# Designing a nanobody against a DUF721 protein

The target is a DUF721 domain-containing protein from a candidate division Zixibacteria bacterium.

Target sequence, possibly a single domain: MAREPEKIGGLIAGYLDKLGFSSRLGKQEAVLHWSEIVGPRIAQETQAVRIDGDTLVVKVTQAAWRQQLSFLKGELLAKLDSKLEKGCIKDIRFI

Starting nanobody, numbered sequentially: QVQLVESGGGVVQTGDSLMLSCTVSGHILIPPDAGWFRQTPRKQREFVAAIDDEGTTTIYGNSVKGRFTVSRDNAKNMVYLRMNSLKPEDTAVYFCAVEFFGDDDLSNPEDYNYWGQGTQVTVSS

The predicted pose of the binder on its target:
């Protein structure tokens, strides 16, 4: 299936995406595919556990990793934007 | 917190070799992808070489392929550029850059989030 826009339905799908319908579906992909998005090294120390509004909640096993990931939050959000629909995750909370 | 410092630049003769080093500091638990770029006063910043976070993928700009080698030592948080068979046209300021959580395009400078101040390499005739 041609990605995003199908031939005739592309205008309608694009309109629904602007209304945020795809954004909710994209948010769940962050939880379901966390390890694929961030890679095995980061996934070994973290777990995406849920979405609260536009915020992805990520459990981090060690304080040093939590500190560094918090420092790199902007870069991690940019990575999520490249793998998911842009803007569907607006923040990450590390627990 | 993340800081990059290049070293190893200098003045050399055509045909010489030189090794540049880039120290990535800031308590790095997550190794970044790394790239080398160079700048002359009259041109846009040129891609030189890049290496992924594990050191398994390297890519080179066409003008340096076969002469330059990029490598890394993640235990020391160091990235290296070995430059062989230097030519006057290799004269430039060389910048080390890194990106965390990068994708497959290691040659695009806009994807790099952290940059060093640069080290001058001058190749005399």

All structures and outcomes here come from computation, and none from experiment.

## 1. L29H and D33P

In the binder's CDR1, L29 rests against target A64 and W65, and its backbone hydrogen-bonds to R41 and Q68. Binder D33 has no steady contact. What do histidine and proline do here?

Result: The variant ranks better and becomes the working design. The pose shifts: H29 hydrogen-bonds to target Q67 and lies against Q68 and F71, while P33 meets R41. Binder H27 also reaches F71, and P31 gains a backbone bond to R41. The loop may sit better overall, but neither swap can take sole credit.

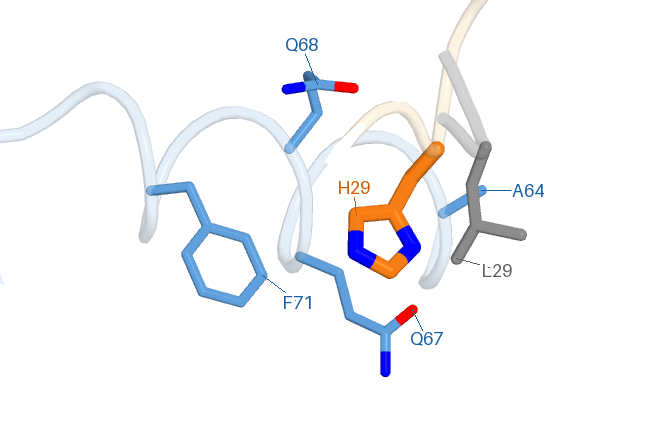
L29H near target A64, Q67, Q68 and F71, with the old binder laid onto the new pose (old side chain gray, new orange, target residues blue). Each close-up shows one of several predicted models, with close polar atoms joined by dashes; the description keeps to bonds found in a majority of the models.

## 2. I30S and N113H

Binder I30 nestles against target A64, W65 and Q68, while N113 in CDR3 grazes E75. How do serine and histidine compare?

Result: The variant ranks far worse, with no reliable pose. Serine probably offers too little nonpolar surface beside target W65, though N113H may contribute.

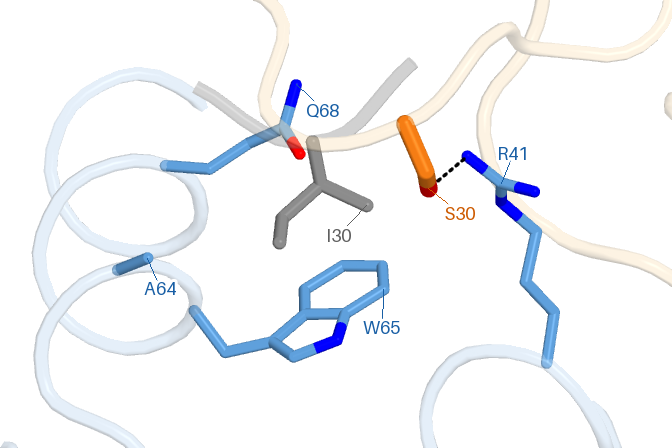
I30S with target R41, A64, W65 and Q68.

## 3. P33D and F101R

Binder P33 touches target R41. In CDR3, F101 lies among target I42, L72, E75, L76 and K79. What happens when both become charged?

Result: Predicted binding is weaker. D33 only brushes target R41. R101 forms a salt bridge with E75, but leaves L72 and L76 and comes near the like charge of K79. The ion pair probably cannot repay the lost hydrophobic packing.

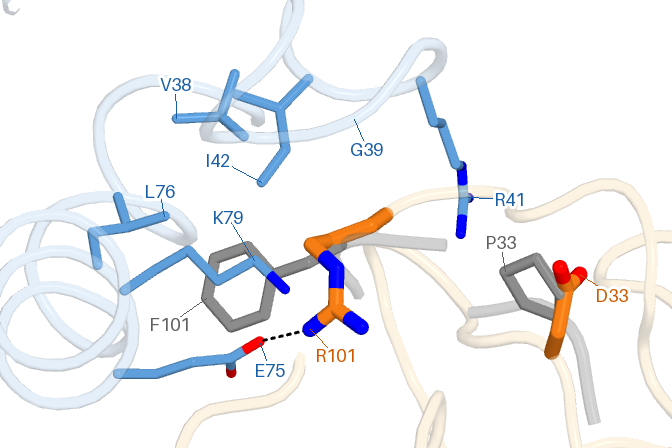
F101R and P33D with target V38, R41, I42, E75, L76 and K79.

## 4. F100Y

Binder F100, in CDR3, sits against target Q68 and L72. What does adding a hydroxyl do?

Result: Predicted binding is stronger, and Y100 joins the working design. The ring keeps its contacts, reaches target W65 and adds a hydrogen bond to Q68. Tyrosine seems to suit a spot where a polar side chain borders nonpolar ones.

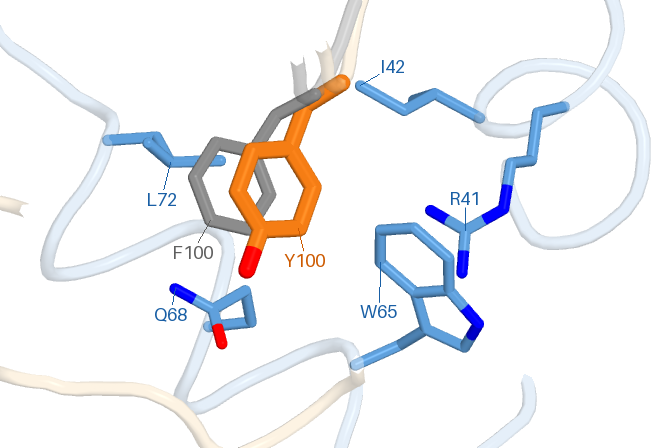
F100Y with target R41, I42, W65, Q68 and L72.

## 5. I30H and P32Q

Binder I30 contacts target A64 and W65 and bonds to Q68 through its backbone; P32 skims R41. How does a more polar CDR1 fare?

Result: It ranks worse. The binder adopts a different pose, with H30 hydrogen-bonded to target E75 and Q32 lightly touching L72 and E75. Losing isoleucine's fit or proline's stiffness may have dislodged the loop.

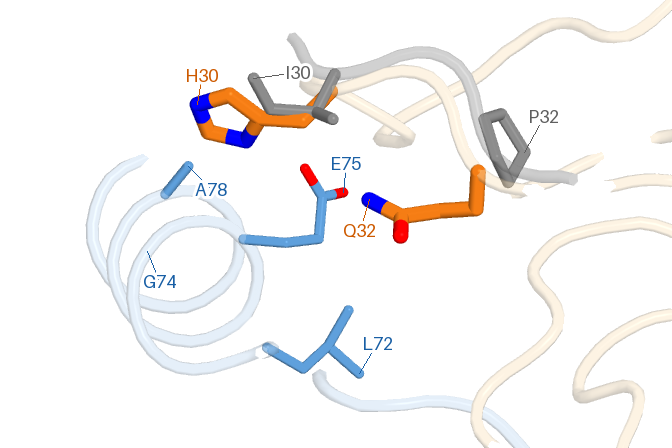
I30H and P32Q near target L72, G74, E75 and A78, with the old binder laid onto the new pose.

## 6. H29N and D53Y

Binder H29 hydrogen-bonds to target Q67 and touches Q68 and F71. In CDR2, D53 forms a salt bridge with target R41. Where do asparagine and tyrosine lead?

Result: To weaker predicted binding. N29 bonds to the backbone of target A64 but loses F71, and Y53 finds no lasting partner. Losing all contact between position 53 and R41 may matter, though the swaps cannot be separated.

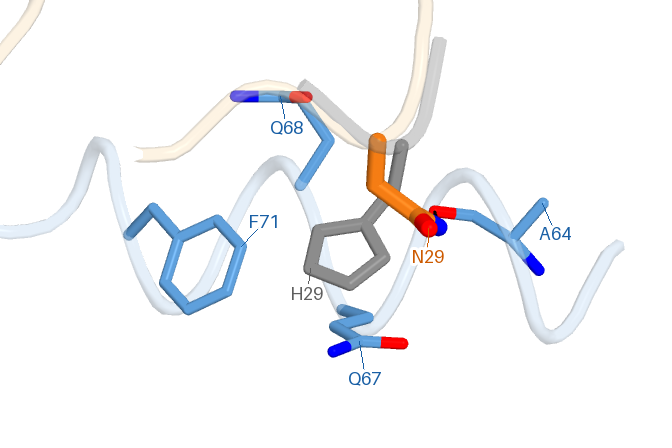
H29N with target A64, Q67, Q68 and F71.

## 7. H29A and N113L

Binder H29 still engages target Q67, Q68 and F71, and N113 hardly reaches E75. What follows from two nonpolar replacements?

Result: The variant ranks better, and both swaps are kept. A29 gives up the Q67 hydrogen bond but stays against target Q67 and Q68, retaining its backbone bond to Q68. L113 settles against E75, plausibly along the glutamate's carbon stem. The histidine's own hydrogen bond appears dispensable.

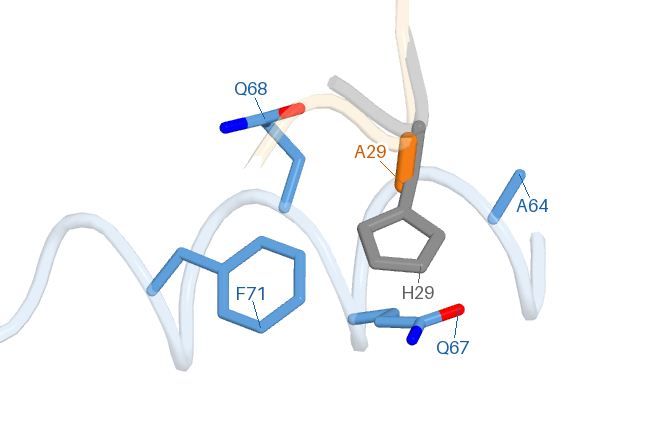
H29A with target A64, Q67, Q68 and F71.

## 8. F101P

Binder F101 now covers target V38, I42, L72, E75, L76 and K79. How does proline compare?

Result: The ranking is far worse, and no trustworthy pose emerges. Proline is nonpolar but short, and it constrains the backbone, so it probably cannot fill the space the phenyl ring occupies.

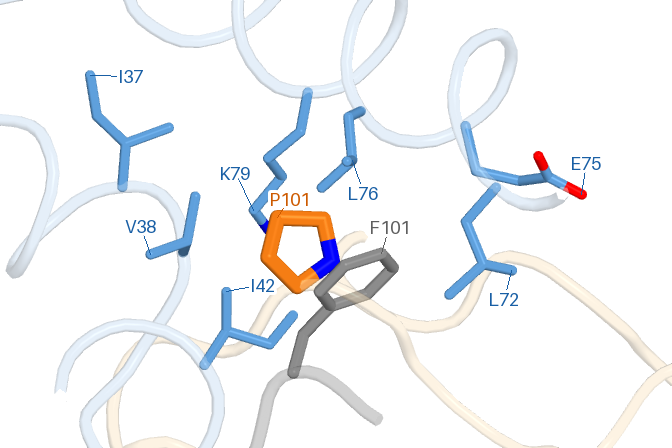
F101P with target V38, I42, L72, E75, L76 and K79.

## 9. F101R and Y114F

Binder F101 occupies the patch around target I42 and L76, while Y114 in CDR3 hydrogen-bonds to E75. What happens when arginine is paired with removing that hydroxyl?

Result: This variant ranks far worse and cannot be placed with confidence. Arginine likely disrupts the hydrophobic packing, and F114 has no hydroxyl for target E75. Their separate costs are unknown.

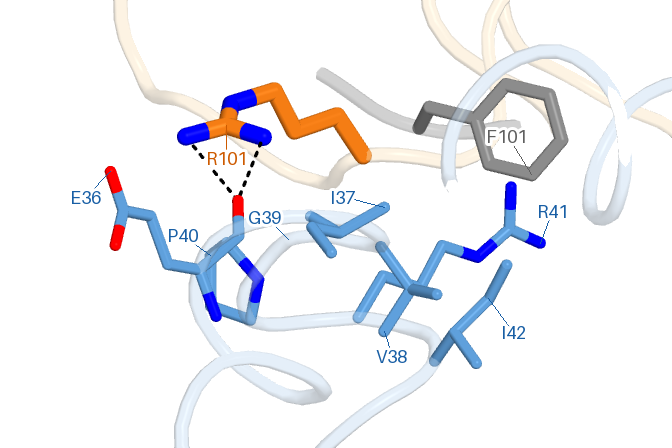
F101R with target V38, G39, P40, R41 and I42.

## 10. P33F and D103S

Binder P33 leans on target R41, and D103 in CDR3 on P40. What do a larger and a smaller side chain change?

Result: Predicted binding is weaker. Neither new residue holds a steady contact, and binder A29 slips from target Q67 and Q68 toward A64. Removing proline may unsettle CDR1, but the contacts leave the cause uncertain.

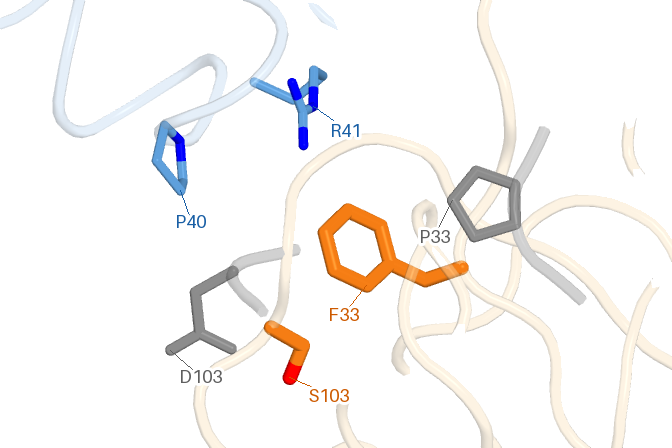
P33F and D103S with target P40 and R41.

## 11. F101D and G102F

Binder F101 spans the patch from target V38 to K79, and G102 just brushes P40. What if the ring moves one position along, with aspartate in its place?

Result: The variant ranks far worse. D101 pairs with target K79 but abandons the nonpolar patch, F102 lands on R41, I42 and W65, and binder Y100 loses its bond to Q68. The relocated ring apparently cannot replace the original.

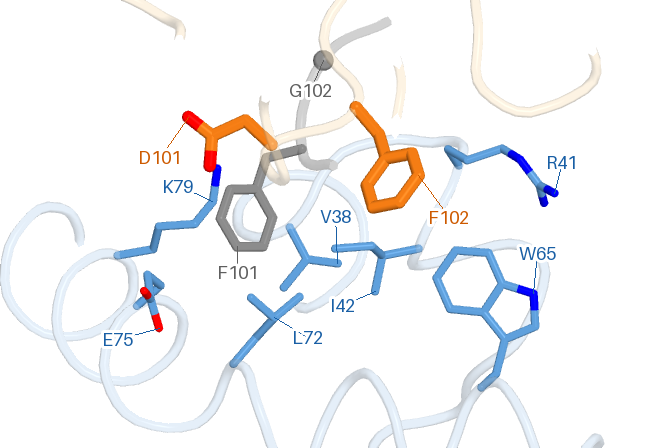
F101D and G102F with target V38, R41, I42, W65, L72 and K79.

## 12. P31Q and F101E

The backbone of binder P31 bonds to target R41, and F101 touches K79 as well as its nonpolar neighbors. How do glutamine and a longer acid fare?

Result: Predicted binding is far weaker. Q31 preserves the backbone bond. E101 forms a salt bridge with target K79 but loses I42, L72 and L76, and binder Y100 again lets go of its Q68 bond. Charge seems a poor trade for packing here.

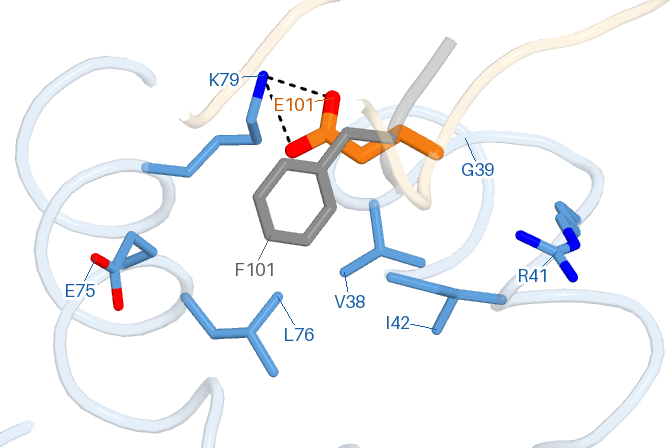
F101E with target V38, R41, I42, E75, L76 and K79.

## 13. Y100E

Binder Y100 lies against target W65, Q68 and L72 and hydrogen-bonds to Q68. What does glutamate, which can also hydrogen-bond, do here?

Result: It ranks far worse, without a dependable pose. Both phenylalanine and tyrosine fit here, which suggests that the ring matters and that a charge beside target L72 is costly.

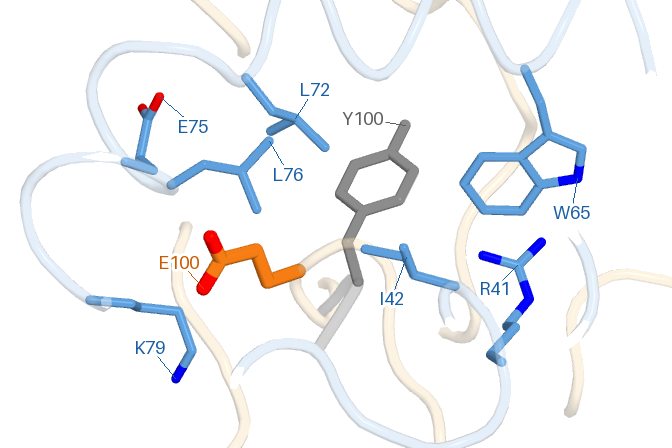
Y100E near target R41, I42, W65 and L72, with the variant laid onto the earlier design's pose.

## 14. D53P and E99R

Binder D53 holds its salt bridge with target R41, while E99 in CDR3 has no steady contact. What comes of replacing both acids?

Result: Predicted binding is stronger, and both swaps enter the working design. P53 stays against target R41 without a salt bridge, R99 has no stable target contact, and binder P33 and D103 lose their contacts. These changes do not explain the gain; loop shape or overall charge might.

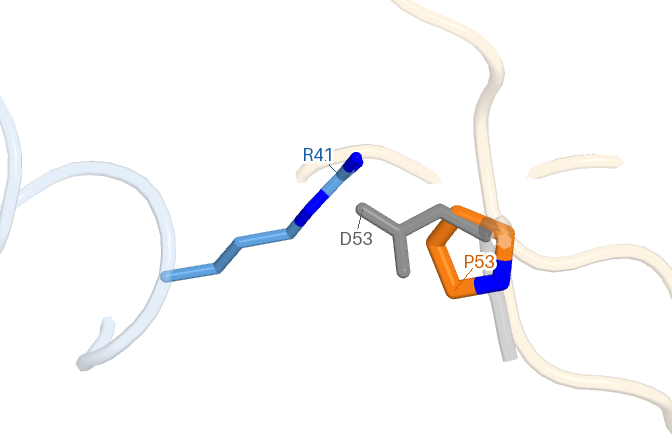
D53P with target R41.

## 15. P32L and Y100N

Binder P32 grazes target R41, and Y100 contacts L72 and hydrogen-bonds to Q68. How do leucine and asparagine compare?

Result: The variant ranks far worse, and its pose is uncertain. Asparagine can hydrogen-bond but lacks the ring's broad surface, a likely cause, although losing proline could also loosen CDR1.

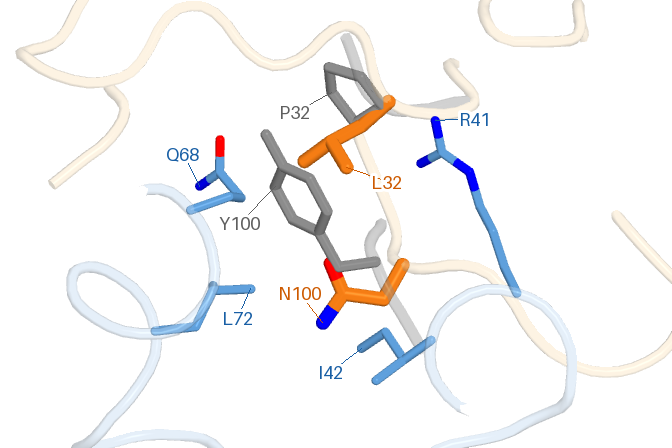
Y100N and P32L near target R41, I42, Q68 and L72, with the variant laid onto the earlier design's pose.

## 16. I30T and G102H

Binder I30 sits against target A64, W65 and Q68, and G102 skims V38, G39 and P40. What do threonine and histidine bring?

Result: A far worse ranking, with no convincing pose. Threonine is branched like isoleucine but smaller and more polar, and histidine may crowd the target loop around G39. Either could be responsible.

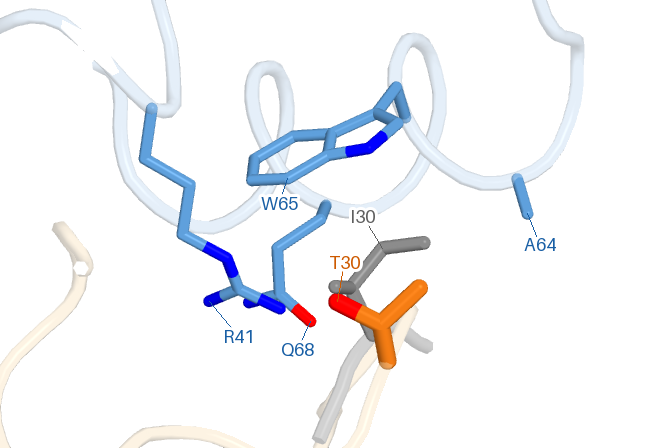
I30T near target R41, A64, W65 and Q68, with the variant laid onto the earlier design's pose.

## What this target wants from a binder

The best design is variant 14, carrying L29A, D33P, D53P, E99R, F100Y and N113L. It ranks far better than the start, and its predicted interface is moderately confident.

Final sequence: QVQLVESGGGVVQTGDSLMLSCTVSGHIAIPPPAGWFRQTPRKQREFVAAIDPEGTTTIYGNSVKGRFTVSRDNAKNMVYLRMNSLKPEDTAVYFCAVRYFGDDDLSNPEDYLYWGQGTQVTVSS

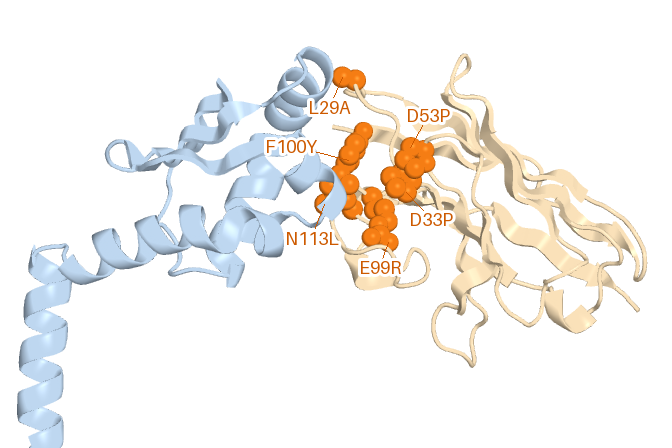
The final complex, with the target pale blue, the binder pale orange and side chains that differ from the start as orange spheres.

The predictions favor two neighboring aromatic residues in CDR3. Binder F101 covers target V38, I42 and L76, while Y100 rests on L72 and hydrogen-bonds to Q68. In CDR1 they favor nonpolar I30 against target A64 and W65, with backbone bonds from binder positions 27, 29 and 30 to Q68 and from P31 to R41. Alanine is enough at 29.

Around this core, binder Q1 and H27 meet target F71, P53 touches R41, and L113 and Y114 engage E75. The evidence for P33, P53, R99 and L113 comes only from paired swaps.

The predictions disfavor replacing either ring with a charged or small residue, even when position 101 gains a salt bridge. Variants with a polar residue at 30 or a bulky one at 102 also rank worse, though always alongside another swap.